Researcher: What surface does this 92-residue minibinder cover on its target, an HPt domain-containing protein from Bacteroidota?

Target: MDYKFINTEYLDSVSAGDTGIIRELVDMFRNQVSEISDEMKTLLGKKDYNSLGLLAHKAKSSVLIMGMTELGTLLKTFELQAKEGIEPEKYESYIERFAHDTGEAVKELDDLVNNRLMNQ

Starting binder: NIHAKKAKKLLEKLMAKNNEVSPKAEILIKAFSMVVKIVFVLTEEGRLTPKKKRKLFKIIKSSYEKLYKEAKKEPEISLEDLKELYENVMNI

Predicted structure:
């Protein structure tokens, strides 16, 4: 059965199925989404909505690589709203959804790497 | 490594264009940059074996070709800089 949050098709294509390359990409993703989540909270607290929109754009690109299409759509909405300062009462919920879904995605990616290493 | 230093500079320039290009080009730039950064890390750590180099360069070549085709449609992307970036990566 396939994963709930990630789609491995693109990850497998980029890595050519190499488990070592996959592990490097997963490590980069884990660090990146952690840094993005922390910065989103900081920018929301400062009400720096323009920077928050730019960060949502960056976050969207990162999650799309892992096939997280639904989260990518939410992040596009977040980006456009933040750049205009529209509906700021929703931004905390967008950030919470980002943190939750990427946290679950990291668990699935860790499982993927572990399963691939055990089958070598 | 002089080629790695040049490639890093050109990659930073390319990444700066991400907000100014189409969504398809943006994804291709991100994918290309991720594989190139693996080469940078492995080179700096002395872990870029000939076997990993051949595999990574094959992937980078494929990613470059996809990006180049899409970049032809993007006035914000210098095709000359993109080609120079690729050439420096492949000479690492």
């Amino acid at each position: 059965m396939d994963y709930k949050f990630i789609n491995t098709e693109y990850l497998d294509s980029v890595s050519a199925g190499d488990t070592g390359i996959i592990r490097e990409l997963v490590d980069m993703f884990r660090n990146q989404v952690s840094e993005i989540s922390d910065e989103m909270k900081t920018l929301l607290g400062k009400k720096d909505y323009n920077s928050l929109g730019l960060l949502a754009h960056k976050a969207k690109s990162s999650v799309l690589i892992m096939g997280m299409t639904e989260l990518g759509t939410l992040l596009k909405t977040f980006e456009l709203q933040a750049k205009e300062g529209i509906e700021p009462e929703k931004y905390e919920s967008y950030i919470e959804r980002f943190a939750h879904d990427t946290g679950e995605a990291v668990k699935e990616l860790d499982d993927l790497v572990n399963n691939r290493l055990m089958n070598q | 490594n002089i080629h790695a230093k040049k490639a890093k500079k050109l990659l930073e320039k390319l990444m700066a264009k991400n907000n100014e290009v189409s969504p398809k080009a943006e994804i291709l730039i991100k994918a290309f940059s991720m594989v190139v950064k693996i080469v940078f890390v492995l080179t700096e750590e002395g872990r870029l074996t000939p076997k990993k180099k051949r595999k990574l360069f094959k992937i980078i070549k494929s990613s470059y070709e996809k990006l180049y085709k899409e970049a032809k449609k993007e006035p914000e992307i210098s095709l000359e800089d993109l080609k120079e970036l690729y050439e420096n990566v492949m000479n690492i």

Modeller: It covers a largely nonpolar helical patch around the target's Tyr10, Ile21, Leu25, Met28 and Ile65, bordered by polar Asp18, Glu24, His57 and Ser61. All structures and outcomes here are computed predictions about the interface, not measurements.

Researcher: If the starting binder acquires V35A in helix 2, which way does binding move?

Modeller: Downward, the prediction says. Binder Val35 only grazes target Val14, and with alanine the binder cannot be placed reliably, so the cause is uncertain. The start remains the current lead.

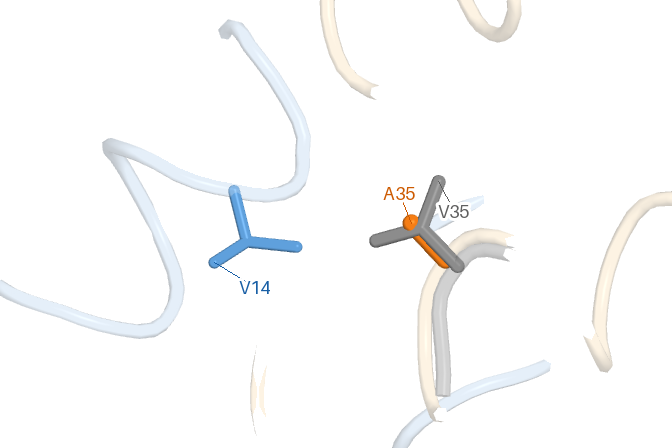
V35A beside target Val14, with the old side chain gray, the new one orange and target residues blue. In every panel, a dashed line is a polar contact in that particular model; the discussion ignores those that don't recur across predictions.

Researcher: Does K30R, also in helix 2, enhance affinity?

Modeller: No, predicted affinity is comparable, so lysine stays. Binder Lys30 rests against target Ile65; arginine also reaches Leu64, without evident benefit.

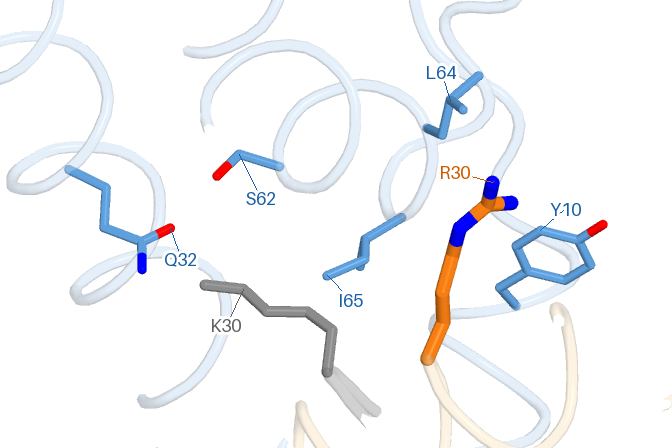
K30R with target Leu64 and Ile65.

Researcher: Will the I38Q variant bind better or worse?

Modeller: Worse, by prediction. Binder Ile38, in helix 2, lies against target Glu24 and Leu25. Glutamine yields no trustworthy arrangement, so I can only infer that its polar amide suits this spot poorly.

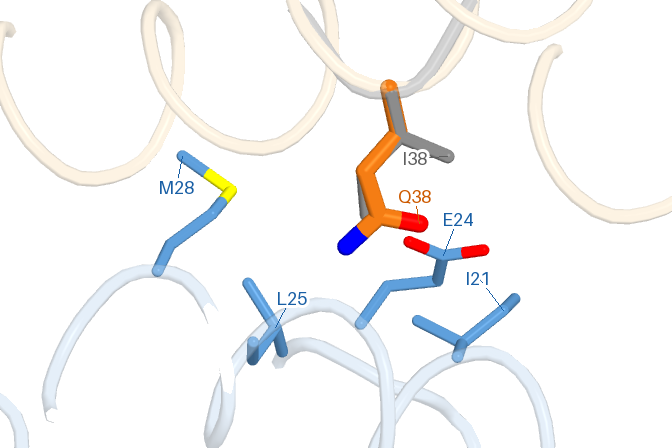
I38Q laid onto the earlier design's pose, with target Ile21, Glu24, Leu25 and Met28.

Researcher: Does A31M in helix 2 make the binder stickier?

Modeller: Yes, stickier as modelled, and it joins the current lead. Binder Ala31 touches target Tyr10, whereas methionine reaches Ser13, Val14 and Ile65. Its long, flexible, nonpolar side chain probably fills space that alanine leaves empty.

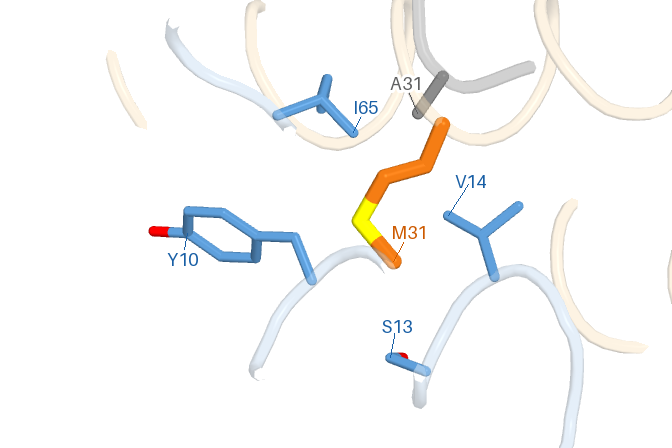
A31M among target Tyr10, Ser13, Val14 and Ile65.

Researcher: Is N19D in helix 1 good or bad news for binding?

Modeller: Neither, in the prediction, so asparagine stays. Both side chains touch and hydrogen-bond to target His57. Aspartate brings a negative charge near target Glu79, and binder Met31 loses target Ser13, at no apparent net cost.

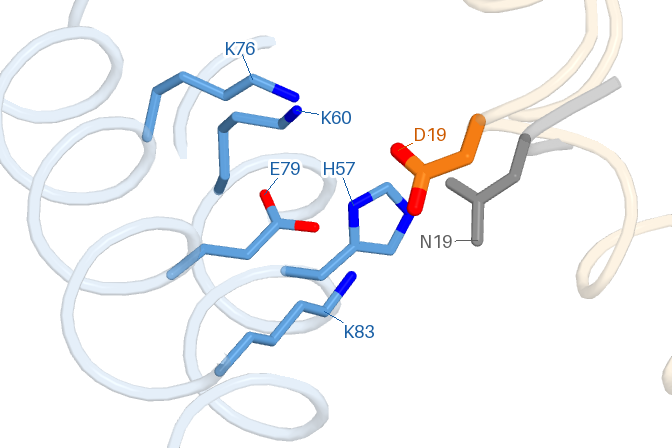
N19D near target His57, Lys60 and Glu79.

Researcher: Does V35L+I38L in helix 2 raise, lower or preserve binding?

Modeller: It raises predicted binding greatly, and both replacements are kept. Binder Leu35 sits against target Val14, which valine only grazed. Binder Leu38 retains target Glu24 and Leu25 and adds Met28, while binder Lys30 gains target Leu64. Closer nonpolar packing is the likely reason, though this trial cannot divide the credit.

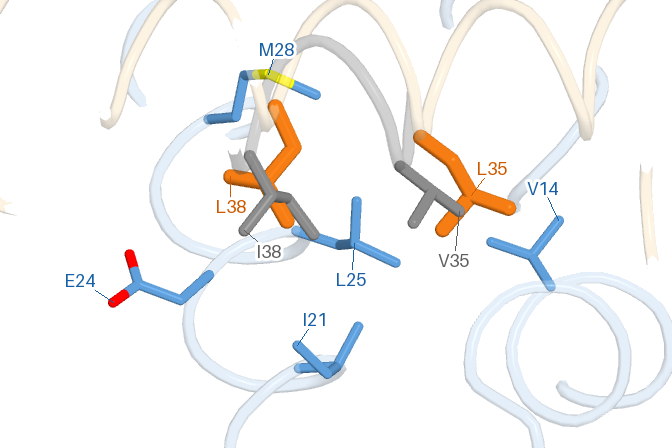
V35L+I38L with target Val14, Glu24, Leu25 and Met28.

Researcher: If the current lead acquires I59L in helix 3, where does binding go?

Modeller: Upward, as computed, and the replacement is carried forward. Binder Ile59 touches target Ser15 and Ala16; leucine keeps Ser15 and trades Ala16 for Ile21. Branching farther from the backbone may help it meet that larger hydrophobic partner.

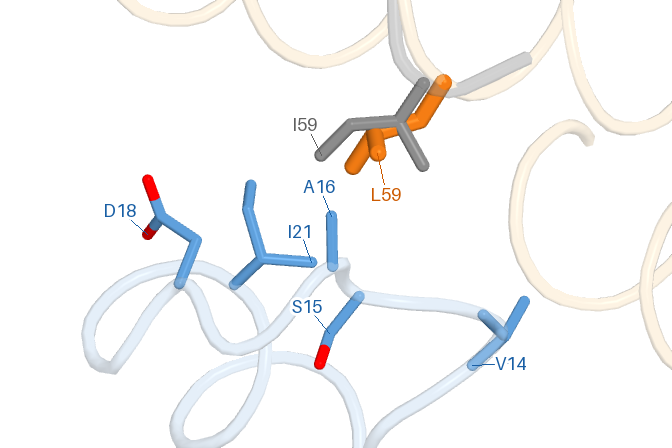
I59L with target Ser15, Ala16 and Ile21.

Researcher: Does K37M in helix 2 enhance affinity over the current lead?

Modeller: No, modelled affinity is comparable, and lysine stays. Either side chain leans on target Met28, suggesting that lysine's carbon stem already does the job. Binder Asn19 also gains packing against target His57, to little effect.

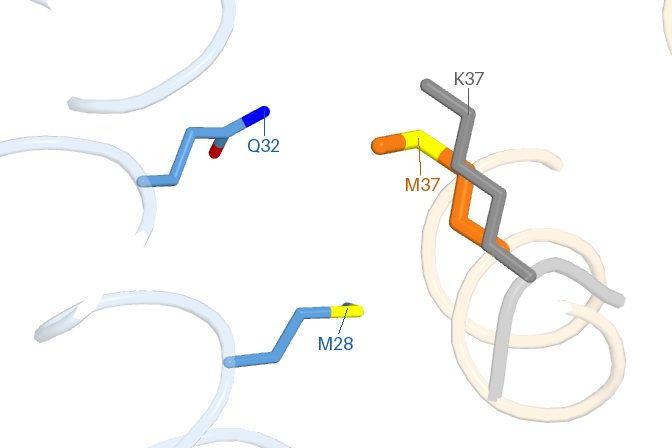
K37M beside target Met28 and Gln32.

Researcher: Is the M31E variant going to bind better or worse?

Modeller: It is expected to bind worse. In the current lead, Met31 spans target Tyr10, Val14 and Ile65, and glutamate retains only Val14. Binder Glu26 and Ile27 also lose target Leu64, and binder Lys30 loses target Ser61. A carboxylate probably fares badly in such nonpolar surroundings.

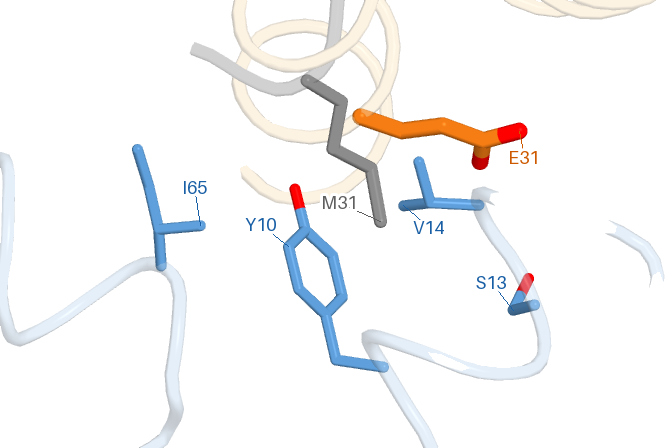
M31E among target Tyr10, Ser13, Val14 and Ile65.

Researcher: Does L38V+L59Y make the binder stickier?

Modeller: No, far less sticky in the prediction. Binder Val38 loses target Leu25, and binder Tyr59 keeps target Ile21 but loses Ser15. Binder Glu26 and Ile27 lose target Leu64 and Tyr10, respectively. Valine may be too short, tyrosine too bulky, or both.

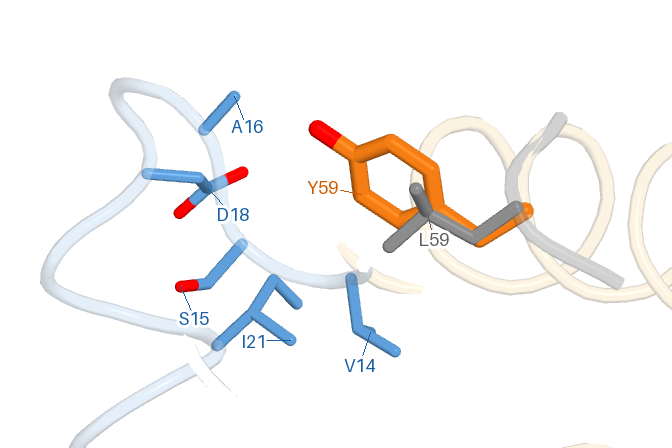
L59Y with target Ser15, Ala16 and Ile21.

Researcher: On the current lead, is N19D good or bad news?

Modeller: Again neither for predicted binding, so it is left out. This time aspartate touches target His57 without asparagine's hydrogen bond, and it again lies near like-charged target Glu79. That bond appears dispensable.

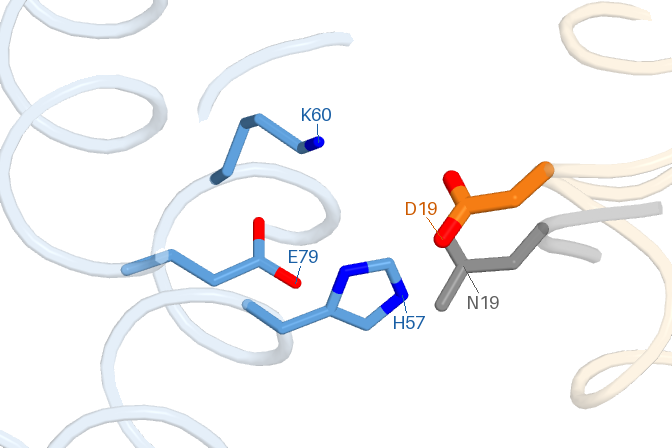
N19D beside target His57, Lys60 and Glu79.

Researcher: Does R47Q, in the loop between helices 2 and 3, raise, lower or preserve binding?

Modeller: It lowers computed binding sharply. Binder Arg47 forms a salt bridge with target Glu24, while neutral glutamine finds no lasting partner. The binder shifts, its Glu26 losing target Leu64 and its Ile27 losing target Tyr10 and Leu64. The charge pair probably helps hold the whole binder in position.

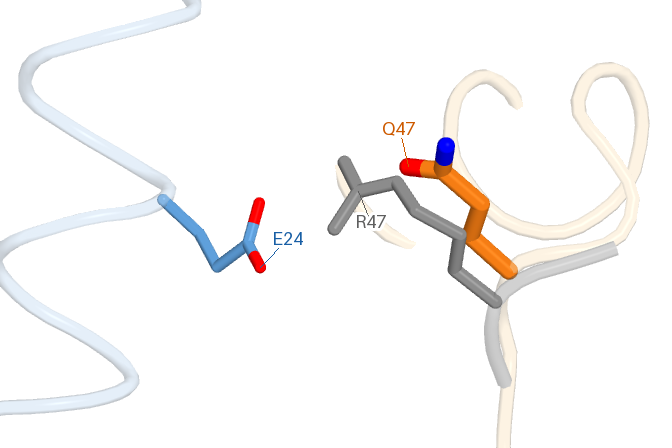
R47Q with target Glu24.

Researcher: With K30N, which direction does binding move?

Modeller: Upward, by prediction, so it enters the current lead. Asparagine touches target Ser61 and Ile65 just as lysine does, so its own contacts don't explain the gain. Elsewhere, a backbone hydrogen bond appears between binder Met15 and target His57, and it may contribute.

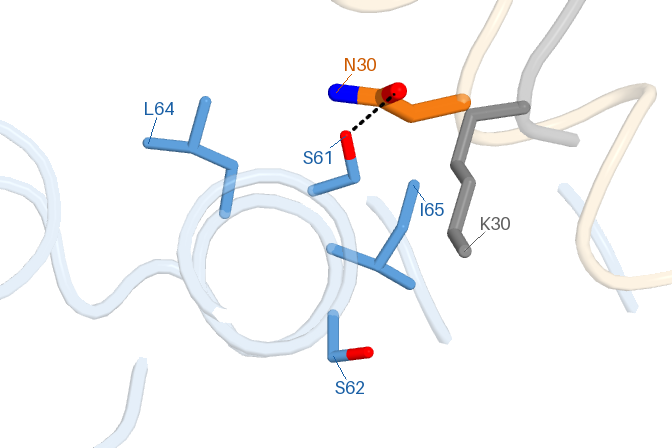
K30N with target Ser61, Leu64 and Ile65.

Researcher: Does K55R+L59W in helix 3 enhance affinity?

Modeller: No, predicted affinity is greatly diminished. Binder Arg55 preserves the salt bridge to target Asp18. Binder Trp59 keeps target Ser15 and Ile21, adds Val14, Ala16 and Asp18, and hydrogen-bonds to Asp18. Binder Asn18 and Asn19 gain hydrogen bonds to target His57. These contacts don't explain the drop; the large ring may crowd the site, but neither replacement is tried alone.

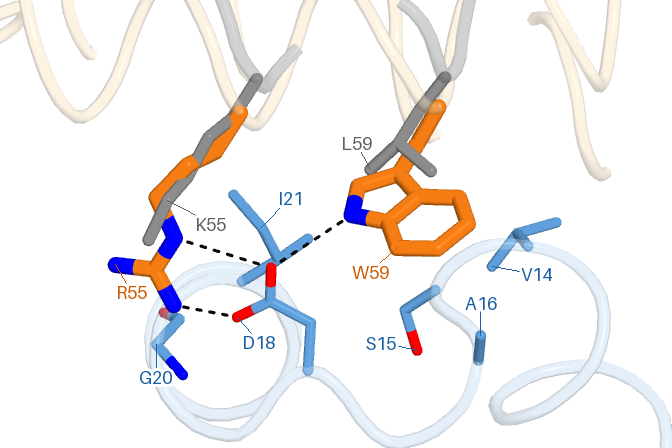
K55R+L59W with target Val14, Ser15, Ala16, Asp18 and Ile21.

Researcher: Will the L35F variant bind better or worse?

Modeller: Far worse, as modelled. Phenylalanine still meets target Val14, and binder Met34 now does too. However, binder Ile27, Asn30 and Met31 lose target Tyr10, Ser61 and Ile65, respectively. The ring perhaps keeps that stretch of helix 2 from seating closely.

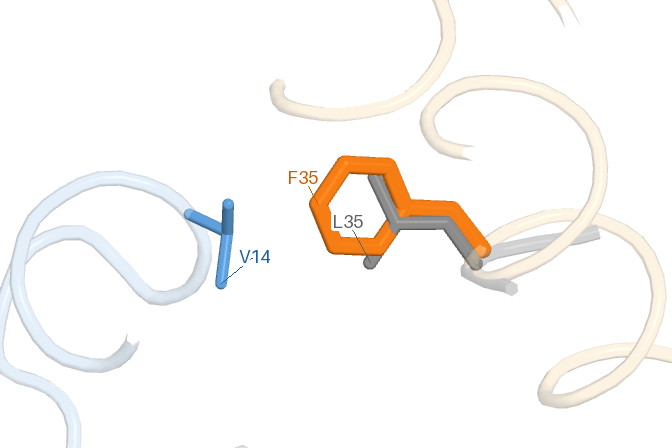
L35F beside target Val14.

Researcher: Does L42A, late in helix 2, make the binder stickier?

Modeller: No, it is predicted to be less sticky. Binder Leu42 only brushes target Glu24, and alanine makes no consistent contact. Binder Asn30 loses target Ile65 and binder Val41 loses target Met28, although binder Met34 gains Met28 and binder Lys55 gains packing against target Asp18 and Ile21. Leucine may support the interface indirectly.

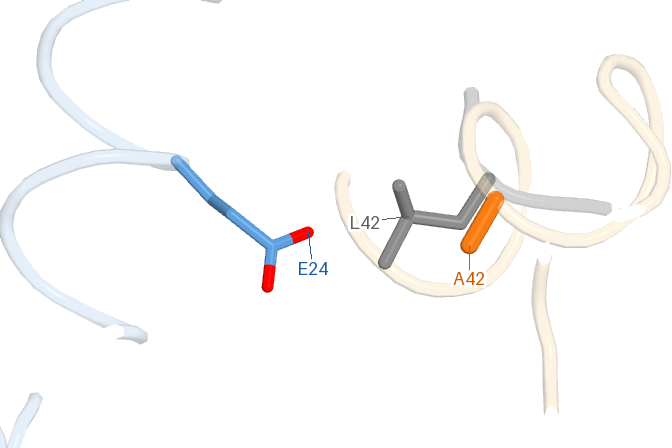
L42A beside target Glu24.

Researcher: Which design ranks highest overall?

Modeller: The one carrying K30N+A31M+V35L+I38L+I59L, which has a confidently modelled interface and is predicted to bind far better than the start.

Its sequence: NIHAKKAKKLLEKLMAKNNEVSPKAEILINMFSMLVKLVFVLTEEGRLTPKKKRKLFKLIKSSYEKLYKEAKKEPEISLEDLKELYENVMNI

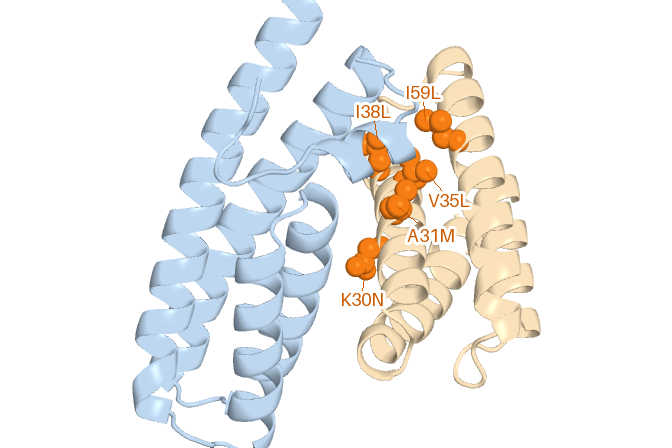
The whole final complex, with the target pale blue, the binder pale orange and side chains that differ from the start as orange spheres.

Researcher: What does this target want from a binder?

Modeller: The predictions favor fitted, nonaromatic hydrophobic side chains: methionine at binder position 31 against target Tyr10, Val14 and Ile65, leucines at 35 and 38 together against target Val14, Leu25 and Met28, and leucine at 59 against target Ile21. Around these, they favor binder Arg47 paired with target Glu24, asparagine at 30 and leucine at 42. Binder positions 19 and 37 tolerate the replacements tried.

They disfavor glutamate at 31, glutamine at 38 or 47, alanine at 35 or 42, and phenylalanine at 35. Aromatic rings at 59 are also suspect, though seen only in paired replacements. Suitable size and chemistry appear to matter more than simply touching more of the target.